The starting design was an antibody Fv set against a cupin domain-containing protein from Corynebacterium ammoniagenes. Every structure and binding outcome described here was computed, not measured.

Target sequence: MVEFASAPRVDLGGAGIVERLITPPTQRDIQIIHMTVDGHGHGEEEPYTMNCTTESVHVITGSFVVRTSAEEFTLAAGDTLTFPGAEPHTWRNPTGEKAEVLWVLTGVS

Starting design: VH: QVQLVESGGGLVKPGGSLRLSCVSSGFTDIGLGESWVRQAPGGGLEWVANIKVLSNKAYYVDSVKGRFTSSRDNTKNSLFLQLNSLRAEDTGIYYCTRLGYIPENWGQGTLVTVSS VL: DVVLTQSPLSLPVILGQPASISCRSSQSLVDSEGETLLNWFQQRPGQSPRRLIYKVSDRDSGVPERFSGSGSGTDFTLEISRVEAEDVGIYYCMQTLQLPPTFGQGTKVEIK

The predicted pose of the binder on its target:
Amino acid sequence: MVEFASAPRVDLGGAGIVERLITPPTQRDIQIIHMTVDGHGHGEEEPYTMNCTTESVHVITGSFVVRTSAEEFTLAAGDTLTFPGAEPHTWRNPTGEKAEVLWVLTGVS
Amino acid sequence: QVQLVESGGGLVKPGGSLRLSCVSSGFTDIGLGESWVRQAPGGGLEWVANIKVLSNKAYYVDSVKGRFTSSRDNTKNSLFLQLNSLRAEDTGIYYCTRLGYIPENWGQGTLVTVSS
Amino acid sequence: DVVLTQSPLSLPVILGQPASISCRSSQSLVDSEGETLLNWFQQRPGQSPRRLIYKVSDRDSGVPERFSGSGSGTDFTLEISRVEAEDVGIYYCMQTLQLPPTFGQGTKVEIK
């Protein structure tokens, strides 16, 4: 069991982004990252991939945009997007309000 | 029990190259990312680069962009820093570290000397 | 880049007496969750750096209670309540709010 208050940070800071690993770090089948993003915050400028088989993002609060190699998805609270870990993507918070999301990674390598 | 061990340092002329390695052992977790931090002789600490385990994305301090490349081989629990086009100001001890972790671990460092 | 300025850069101390090191940041180190990402490191002679304090005031595991951190916003302090011989070395503040992470210039602590 991982308590949120003691969950390790996985970010090095930057642009109002906070990422915490909320699953046991020894679990290789699945990892879940809790992320908050200040208004108009964004991820990496260059598209990136994840070292996993499948990646899902679920919006807890606010709004979230994911851009893949071919398409852009706008997610509202409660929405989920699932795509391959090898899919190059970027993301942003399109509004001035803080967003809160979960990243779910399976087959972590 | 847990260790980070750097190697690959040495003496090289300006414009030369070295490849630094960091081997991790005794960790049971997936790792979250490692950083390279360097220290000039008699000088302070400077963060140089990282690489995230989950994305393989690396970030570099501006003074080394285009010259240094960070990479991983997860099958060998190994982190690498390729140092190209070395300059005298790159001289220092290079540490591999799980910077920002709880607990935070550092290697013993490997010395890079860039001299004519 | 965030610049961290330490004062003093050289600190001669007397065994058993308190010591204090200041760190000033060129900008606020408060993240979007309200946490302040200022850390303190110790480097003993011939050794790798060791983190003492994270999030301004939280001691790392195994760090003696004589080390305490305080401050807010841009102004931070590391205090050693009673200096011991093993406390000789260089102390750095460091921020992880902004990339690149940056260190202060260091404060060399020596026994008088």
């Amino acid at each position: 069991m991982v308590e949120f208050a003691s969950a390790p940070r996985v970010d090095l800071g930057g642009a109002g982004i906070v990422e915490r690993l909320i699953t046991p770090p020894t679990q290789r089948d699945i990892q879940i990252i809790h992320m908050t993003v200040d208004g108009h915050g964004h991820g990496e400028e260059e598209p990136y991939t994840m070292n996993c088989t499948t990646e899902s993002v679920h919006v807890i609060t606010g709004s979230f945009v994911v851009r893949t190699s071919a398409e852009e998805f706008t997610l509202a609270a409660g929405d989920t997007l699932t795509f391959p870990g090898a899919e190059p993507h970027t993301w942003r918070n399109p509004t001035g309000e803080k967003a809160e999301v979960l990243w779910v990674l399976t087959g972590v390598s | 029990q847990v260790q980070l061990v750097e190697s690959g340092g040495g003496l090289v002329k300006p414009g030369g190259s070295l490849r630094l390695s960091c081997v991790s052992s005794g960790f049971t977790d997936i790792g979250l990312g490692e950083s390279w931090v360097r220290q000039a002789p008699g000088g302070g600490l400077e963060w140089v680069a990282n690489i995230k385990v989950l994305s393989n994305k690396a970030y570099y301090v501006d003074s080394v962009k285009g010259r240094f490349t960070s990479s991983r081989d997860n099958t060998k629990n190994s982190l690498f820093l390729q140092l190209n086009s070395l300059r005298a100001e790159d001289t220092g001890i290079y540490y591999c570290t799980r910077l920002g972790y709880i607990p935070e671990n550092w290697g013993q460092g490997t010395l890079v000397t860039v001299s004519s | 880049d965030v610049v961290l300025t330490q004062s003093p850069l050289s600190l001669p101390v007397i065994l058993g007496q308190p010591a204090s090191i200041s760190c000033r940041s060129s900008q606020s180190l408060v993240d979007s969750e309200g946490e302040t990402l200022l850390n303190w490191f110790q480097q003993r002679p011939g050794q790798s750096p060791r983190r003492l304090i994270y999030k301004v005031s939280d001691r790392d595991s195994g760090v003696p209670e004589r080390f305490s951190g305080s401050g807010s916003g841009t102004d931070f302090t590391l205090e050693i309540s009673r200096v011991e011989a093993e406390d000789v070395g260089i102390y750095y503040c460091m921020q992880t709010l902004q990339l690149p992470p940056t260190f202060g210039q260091g404060t060399k602590v020596e026994i008088k």

Residues are numbered sequentially along each chain. In CDR-H1, heavy D29 and I30 lay against target P25, and heavy L32 against target V10. CDR-H2 hydrogen-bonded to target N51, with heavy L54 resting on target L105 and heavy K52 forming a salt bridge to target E19. Acidic residues of CDR-L1 paired with target R9 and R20, while CDR-L3 met the target loop around L12 and G14. The starting design served as the first running best.

The first mutant changed I to Q at heavy position 30 and T to H at light position 96. Its predicted hold on the target was looser than that of the running best. Heavy I30 had shared a backbone hydrogen bond with target P25 and leaned on target R28, Q31 and V108, while light T96 only grazed target L12 and G13. The mutant could not be placed reliably, so its contacts offered no explanation.

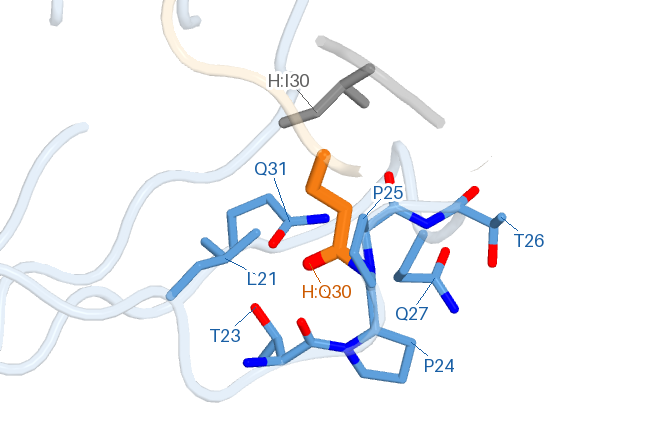
Heavy I30Q, laid onto the earlier design's pose near target P25 and Q31, with the old side chain gray, the new one orange and target residues blue. Dashes in these pictures mark polar contacts in a single prediction; the text counts only contacts that most of the models share.

For G to Y at heavy position 33 with Y to E at heavy position 101, the predicted outcome was a gain of affinity. Neither original residue had touched the target steadily, nor did heavy E101 in CDR-H3. Heavy Y33, however, hydrogen-bonded to the backbone of target V10 and lay along V10, D11 and L12. That new contact was the likelier cause, though the mutations were not separated. Both were carried forward.

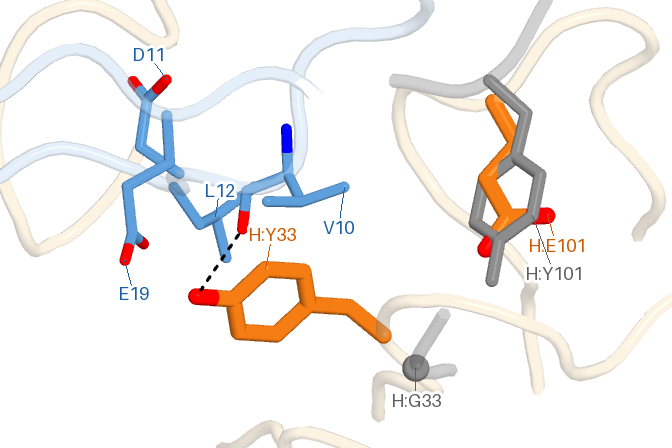
Heavy G33Y and Y101E, with target V10, D11 and L12.

In the model, Y to N at heavy position 33 appeared to leave the binder better at binding. Asparagine kept the hydrogen bond to the target V10 backbone and the contact with L12, giving up the packing against V10 and D11. Light E33 regained a bond to target T36 that the previous mutant had lost. A small polar side chain apparently sufficed here, and this mutant became the running best.

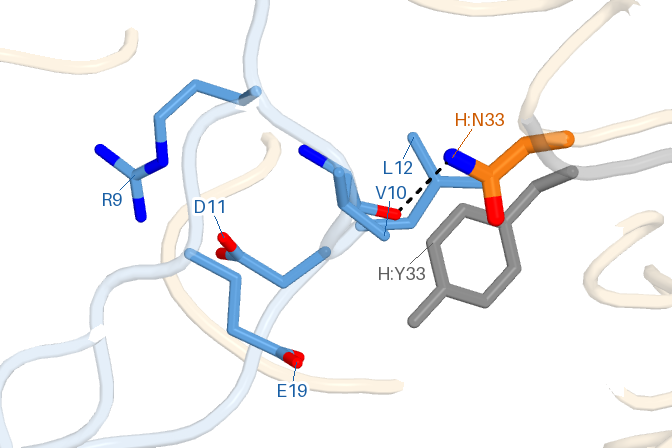
Heavy Y33N, with target V10, D11 and L12.

With L to N at heavy position 99 and L to M at light position 97, the predicted hold was looser. Heavy L99 had brushed target L12, whereas asparagine made no steady contact. Light M97 kept the backbone hydrogen bond to target G14. Losing a nonpolar neighbour of target L12 may have mattered, but the contact had been faint.

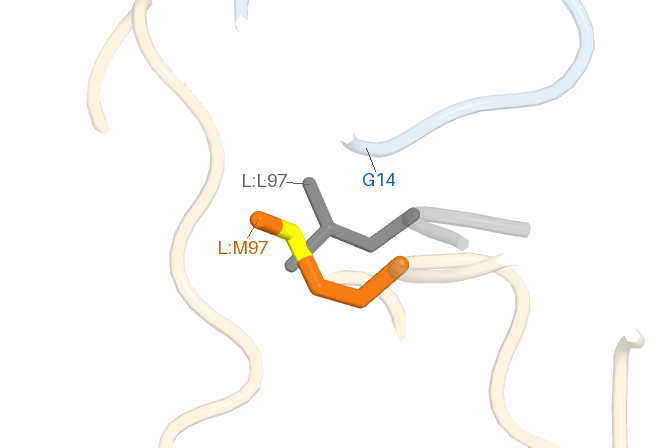
Light L97M, with target G14.

Changing Y to V at heavy position 59 and G to P at heavy position 100 gave a predicted loss of affinity. In the running best, heavy Y59 lay against target E44 and hydrogen-bonded to it. Valine, short and without a hydroxyl, only skimmed target E44 and L12. Heavy position 100 grazed target L12 either way, so the lost tyrosine contacts were the more visible cost.

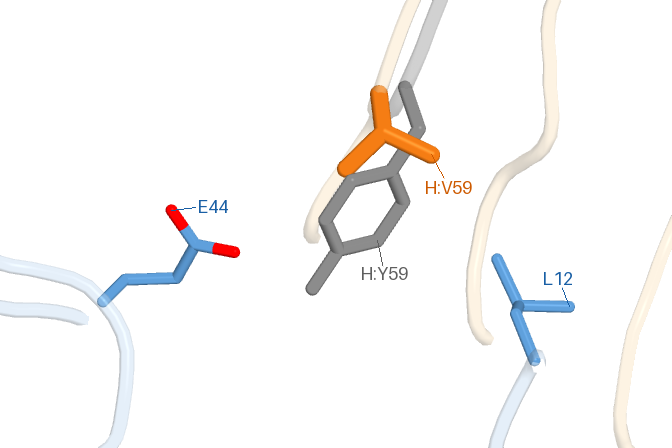
Heavy Y59V, with target L12 and E44.

D to S at heavy position 29 with L to G at heavy position 99 appeared to worsen modelled binding. Heavy D29 had rested on target P25, but serine only brushed P25 and T26, and heavy G99 lost touch with target L12. Heavy I30 also lost its packing against target P25 and Q31. A new backbone bond from heavy G31 to target P25 apparently did not compensate.

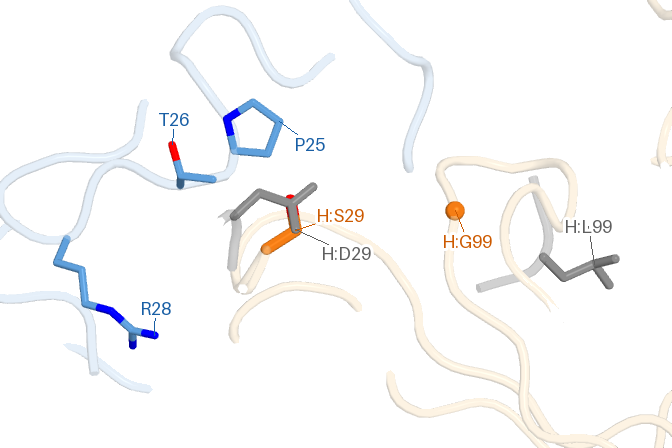
Heavy D29S and L99G, with target P25, T26 and R28.

The mutant with D to L at heavy position 29 and K to W at light position 55 had a much looser predicted hold. Leucine made only glancing contact with target P25. Light W55, in CDR-L2, reached target R9, where lysine had made no steady contact. Removing an acid near target R28 or adding bulk beside R9 could have hurt, but the contacts did not explain so large a drop.

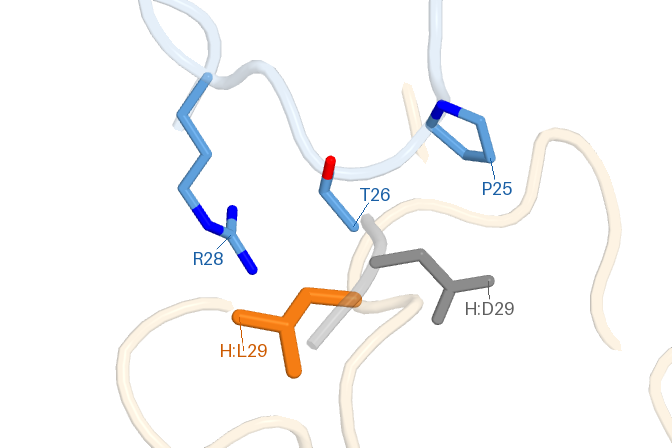
Heavy D29L, with target P25, T26 and R28.

For N to W at heavy position 33 and V to I at heavy position 53, the prediction was a loss of affinity. Tryptophan still touched target L12 but lacked the bond to the V10 backbone that both tyrosine and asparagine had made, hinting that this bond mattered more than bulk. Heavy I53 kept its backbone bond to target N51, although heavy N56 lost its own bond to that residue.

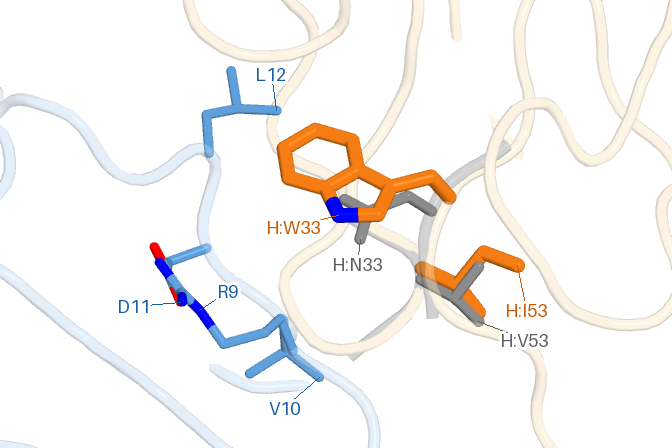
Heavy N33W and V53I, with target V10 and L12.

In the model, L to I at heavy position 99 with E to Q at light position 33 left binding about the same. Isoleucine sat more closely against target L12 than leucine had. Light Q33 retained the contact with target V18 and the hydrogen bond to T36, and added one to R20. Both conservative changes seemed tolerated, unless their effects cancelled, and the running best stayed as it was.

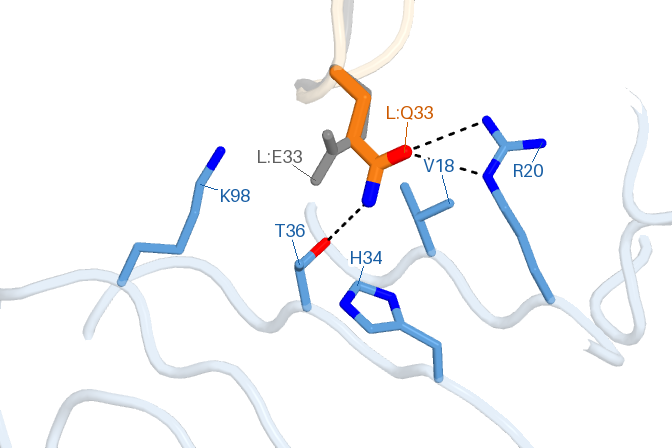
Light E33Q, with target V18, R20 and T36.

L to I at heavy position 54 loosened the predicted hold. Isoleucine preserved the backbone pairing with target N51 and the contact with L105, and also reached target M50 and V108. Yet heavy I30 lost its backbone bond to target P25 and its packing against P25 and Q31. Branching close to the backbone may have shifted the fit at the expense of CDR-H1.

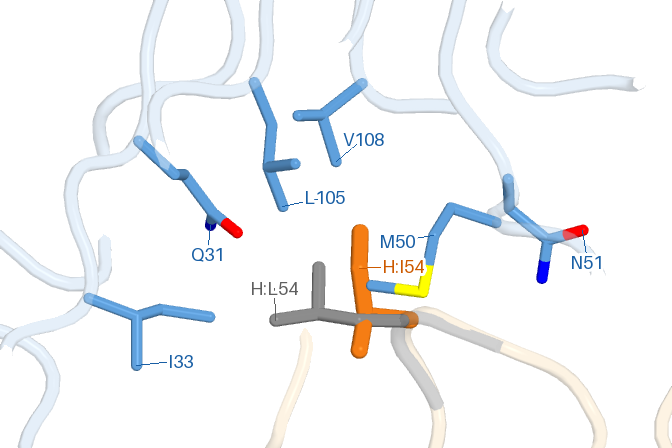
Heavy L54I, with target M50, N51, L105 and V108.

S to Q at heavy position 55 with L to I at light position 99 brought a predicted loss of affinity. Glutamine added target Y48 to the M50 contact that serine had made, while light position 99 stayed only faintly in touch with target L12. Heavy N56 lost its bond to target N51 and heavy K57 left target E44, so the longer side chain may have disturbed its CDR-H2 neighbours.

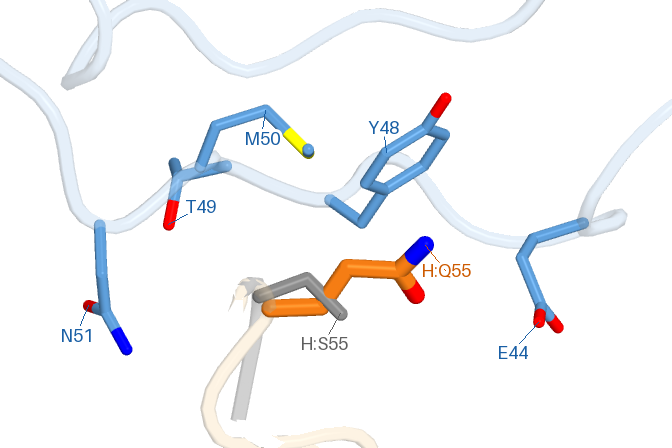
Heavy S55Q, with target Y48 and M50.

K to M at heavy position 57 with P to L at light position 101 appeared to improve modelled binding. Lysine had lain against target E44 without a salt bridge, and methionine kept that contact while reaching target Y48. Light L101 settled against target L12, which proline had only grazed. New backbone bonds joined light T96 to target G13 and light L97 to target A15. Either nonpolar side chain could have helped, and both entered the running best.

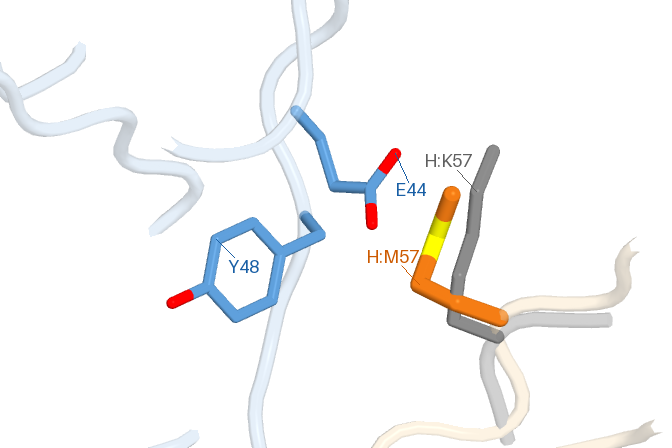
Heavy K57M, with target E44 and Y48.

With Y to H at heavy position 59, the predicted hold was looser. Histidine still hydrogen-bonded to target E44 but no longer lay against it. Together with the earlier valine, this suggested that the position needed tyrosine's larger ring as well as a hydrogen bond donor.

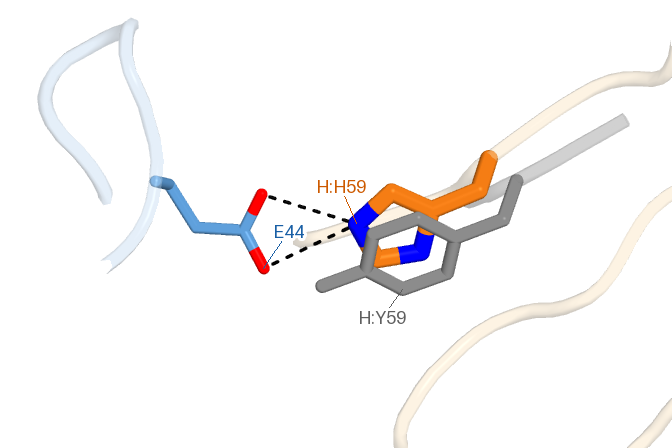
Heavy Y59H, with target E44.

For L to F at heavy position 54 and L to Y at light position 101, the predicted outcome was a large loss of affinity. Phenylalanine kept leucine's contacts and spread to target L21, Q31, I33 and V108, while light Y101 only skimmed target L12 and G13. Heavy I30 and N33 lost their bonds to the backbones of target P25 and V10. The rings may have been too bulky to let the loops seat.

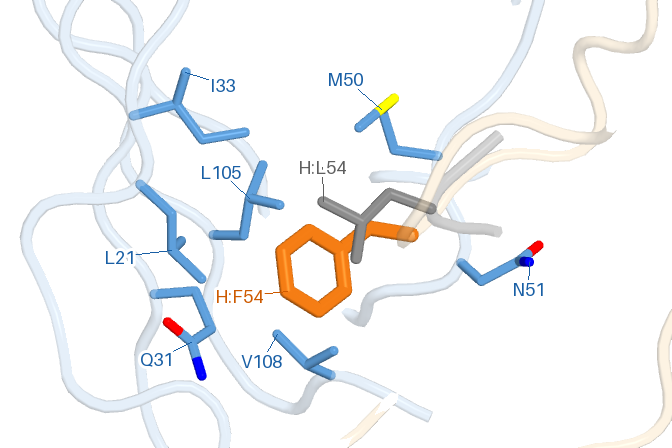
Heavy L54F, with target L21, Q31, I33, N51, L105 and V108.

In the model, V to T at heavy position 53 with L to S at heavy position 54 left the binder far worse at binding. Both positions kept their backbone bonds to target N51, but serine lost the contact with target L105. Leaving that hydrophobic patch uncovered was a plausible cost, though threonine may have contributed.

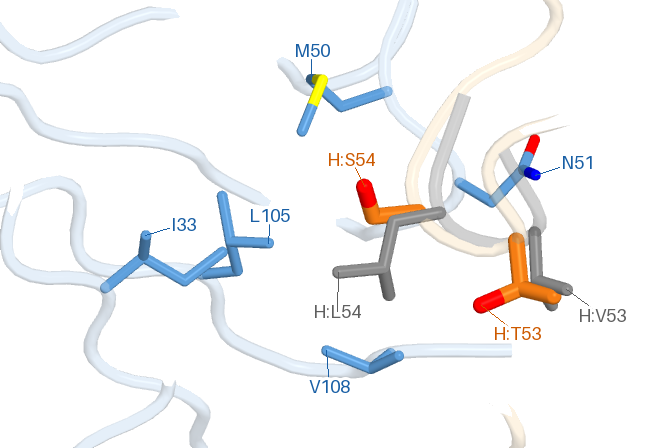
Heavy V53T and L54S, with target N51, L105 and V108.

V to R at heavy position 53 with L to V at light position 99 loosened the predicted hold. Arginine kept the backbone bond to target N51 and gained a bond to the S109 backbone, but brought its positive charge close to target R28, probably a repulsion. Light V99 touched target L12 but lost the packing and backbone bond that leucine now made with target G13.

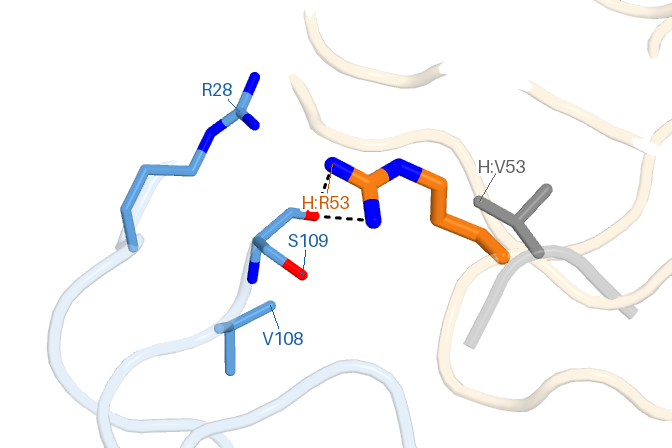
Heavy V53R, with target R28, V108 and S109.

M to G at heavy position 57 with T to N at light position 96 gave a large predicted loss of affinity. Glycine abandoned target E44 and Y48. Asparagine only brushed target G13, giving up threonine's backbone bond there and its contact with target L12, and light L97 lost its bond to target A15. Weakening separate parts of the interface at once probably explained the size of the drop.

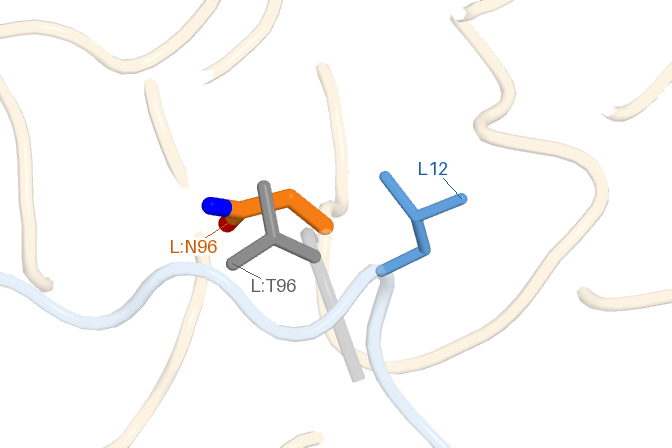
Light T96N, with target L12.

N to L at heavy position 56 appeared to worsen modelled binding. Asparagine had hydrogen-bonded to target N51, whereas leucine, similar in size but nonpolar, found no steady contact. Heavy V53 also lost its backbone bond to target N51, suggesting that the asparagine helped hold this loop in place.

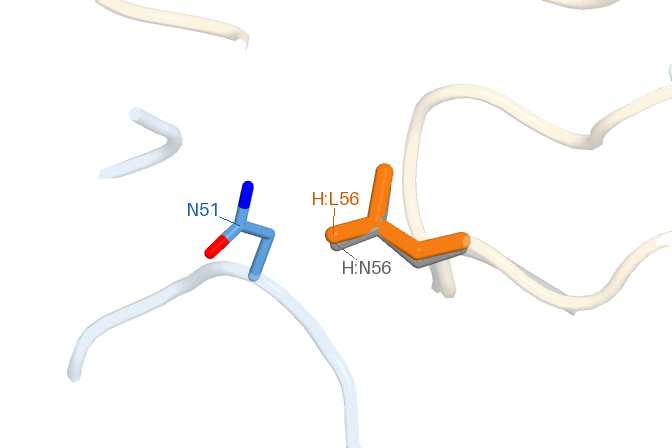
Heavy N56L, with target N51.

The overall best was the design that emerged from K to M at heavy position 57 and P to L at light position 101, and it also carried heavy N33 and E101. It was predicted to bind far better than the start, with a confidently modelled interface.

Final design: VH: QVQLVESGGGLVKPGGSLRLSCVSSGFTDIGLNESWVRQAPGGGLEWVANIKVLSNMAYYVDSVKGRFTSSRDNTKNSLFLQLNSLRAEDTGIYYCTRLGEIPENWGQGTLVTVSS VL: DVVLTQSPLSLPVILGQPASISCRSSQSLVDSEGETLLNWFQQRPGQSPRRLIYKVSDRDSGVPERFSGSGSGTDFTLEISRVEAEDVGIYYCMQTLQLPLTFGQGTKVEIK

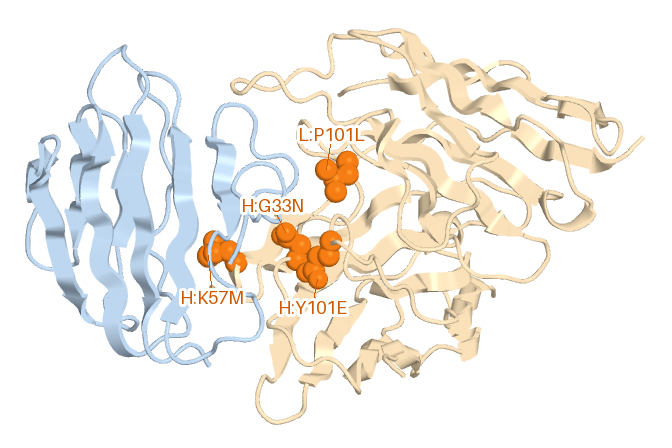
The whole final complex, with the target pale blue, the binder pale orange and side chains that differ from the start as orange spheres.

The predictions favored a binder that combined backbone hydrogen bonds with closely fitted nonpolar side chains. In CDR-H1, that meant heavy D29 and I30 against target P25, and a small polar residue at heavy 33 bonding to the target V10 backbone. In CDR-H2, it meant leucine at heavy 54 over target L105, asparagine at heavy 56 for target N51, methionine at heavy 57 along target Y48, and tyrosine at heavy 59 for target E44. In CDR-L3, light T96 and L101 covered target L12, while the backbone paired with target G13 and A15. Salt bridges from heavy K52, light D31 and light E33 to target E19, R9 and K98, respectively, completed the interface, though their individual value was not tested.

Although many mutations were tried only in pairs, the predictions argued against a positive charge near target R28, polar residues over target L105, and shorter side chains at heavy 57 and 59. Above all, they disfavored changes that added local contacts while costing the hydrogen bonds to target V10, P25 or N51.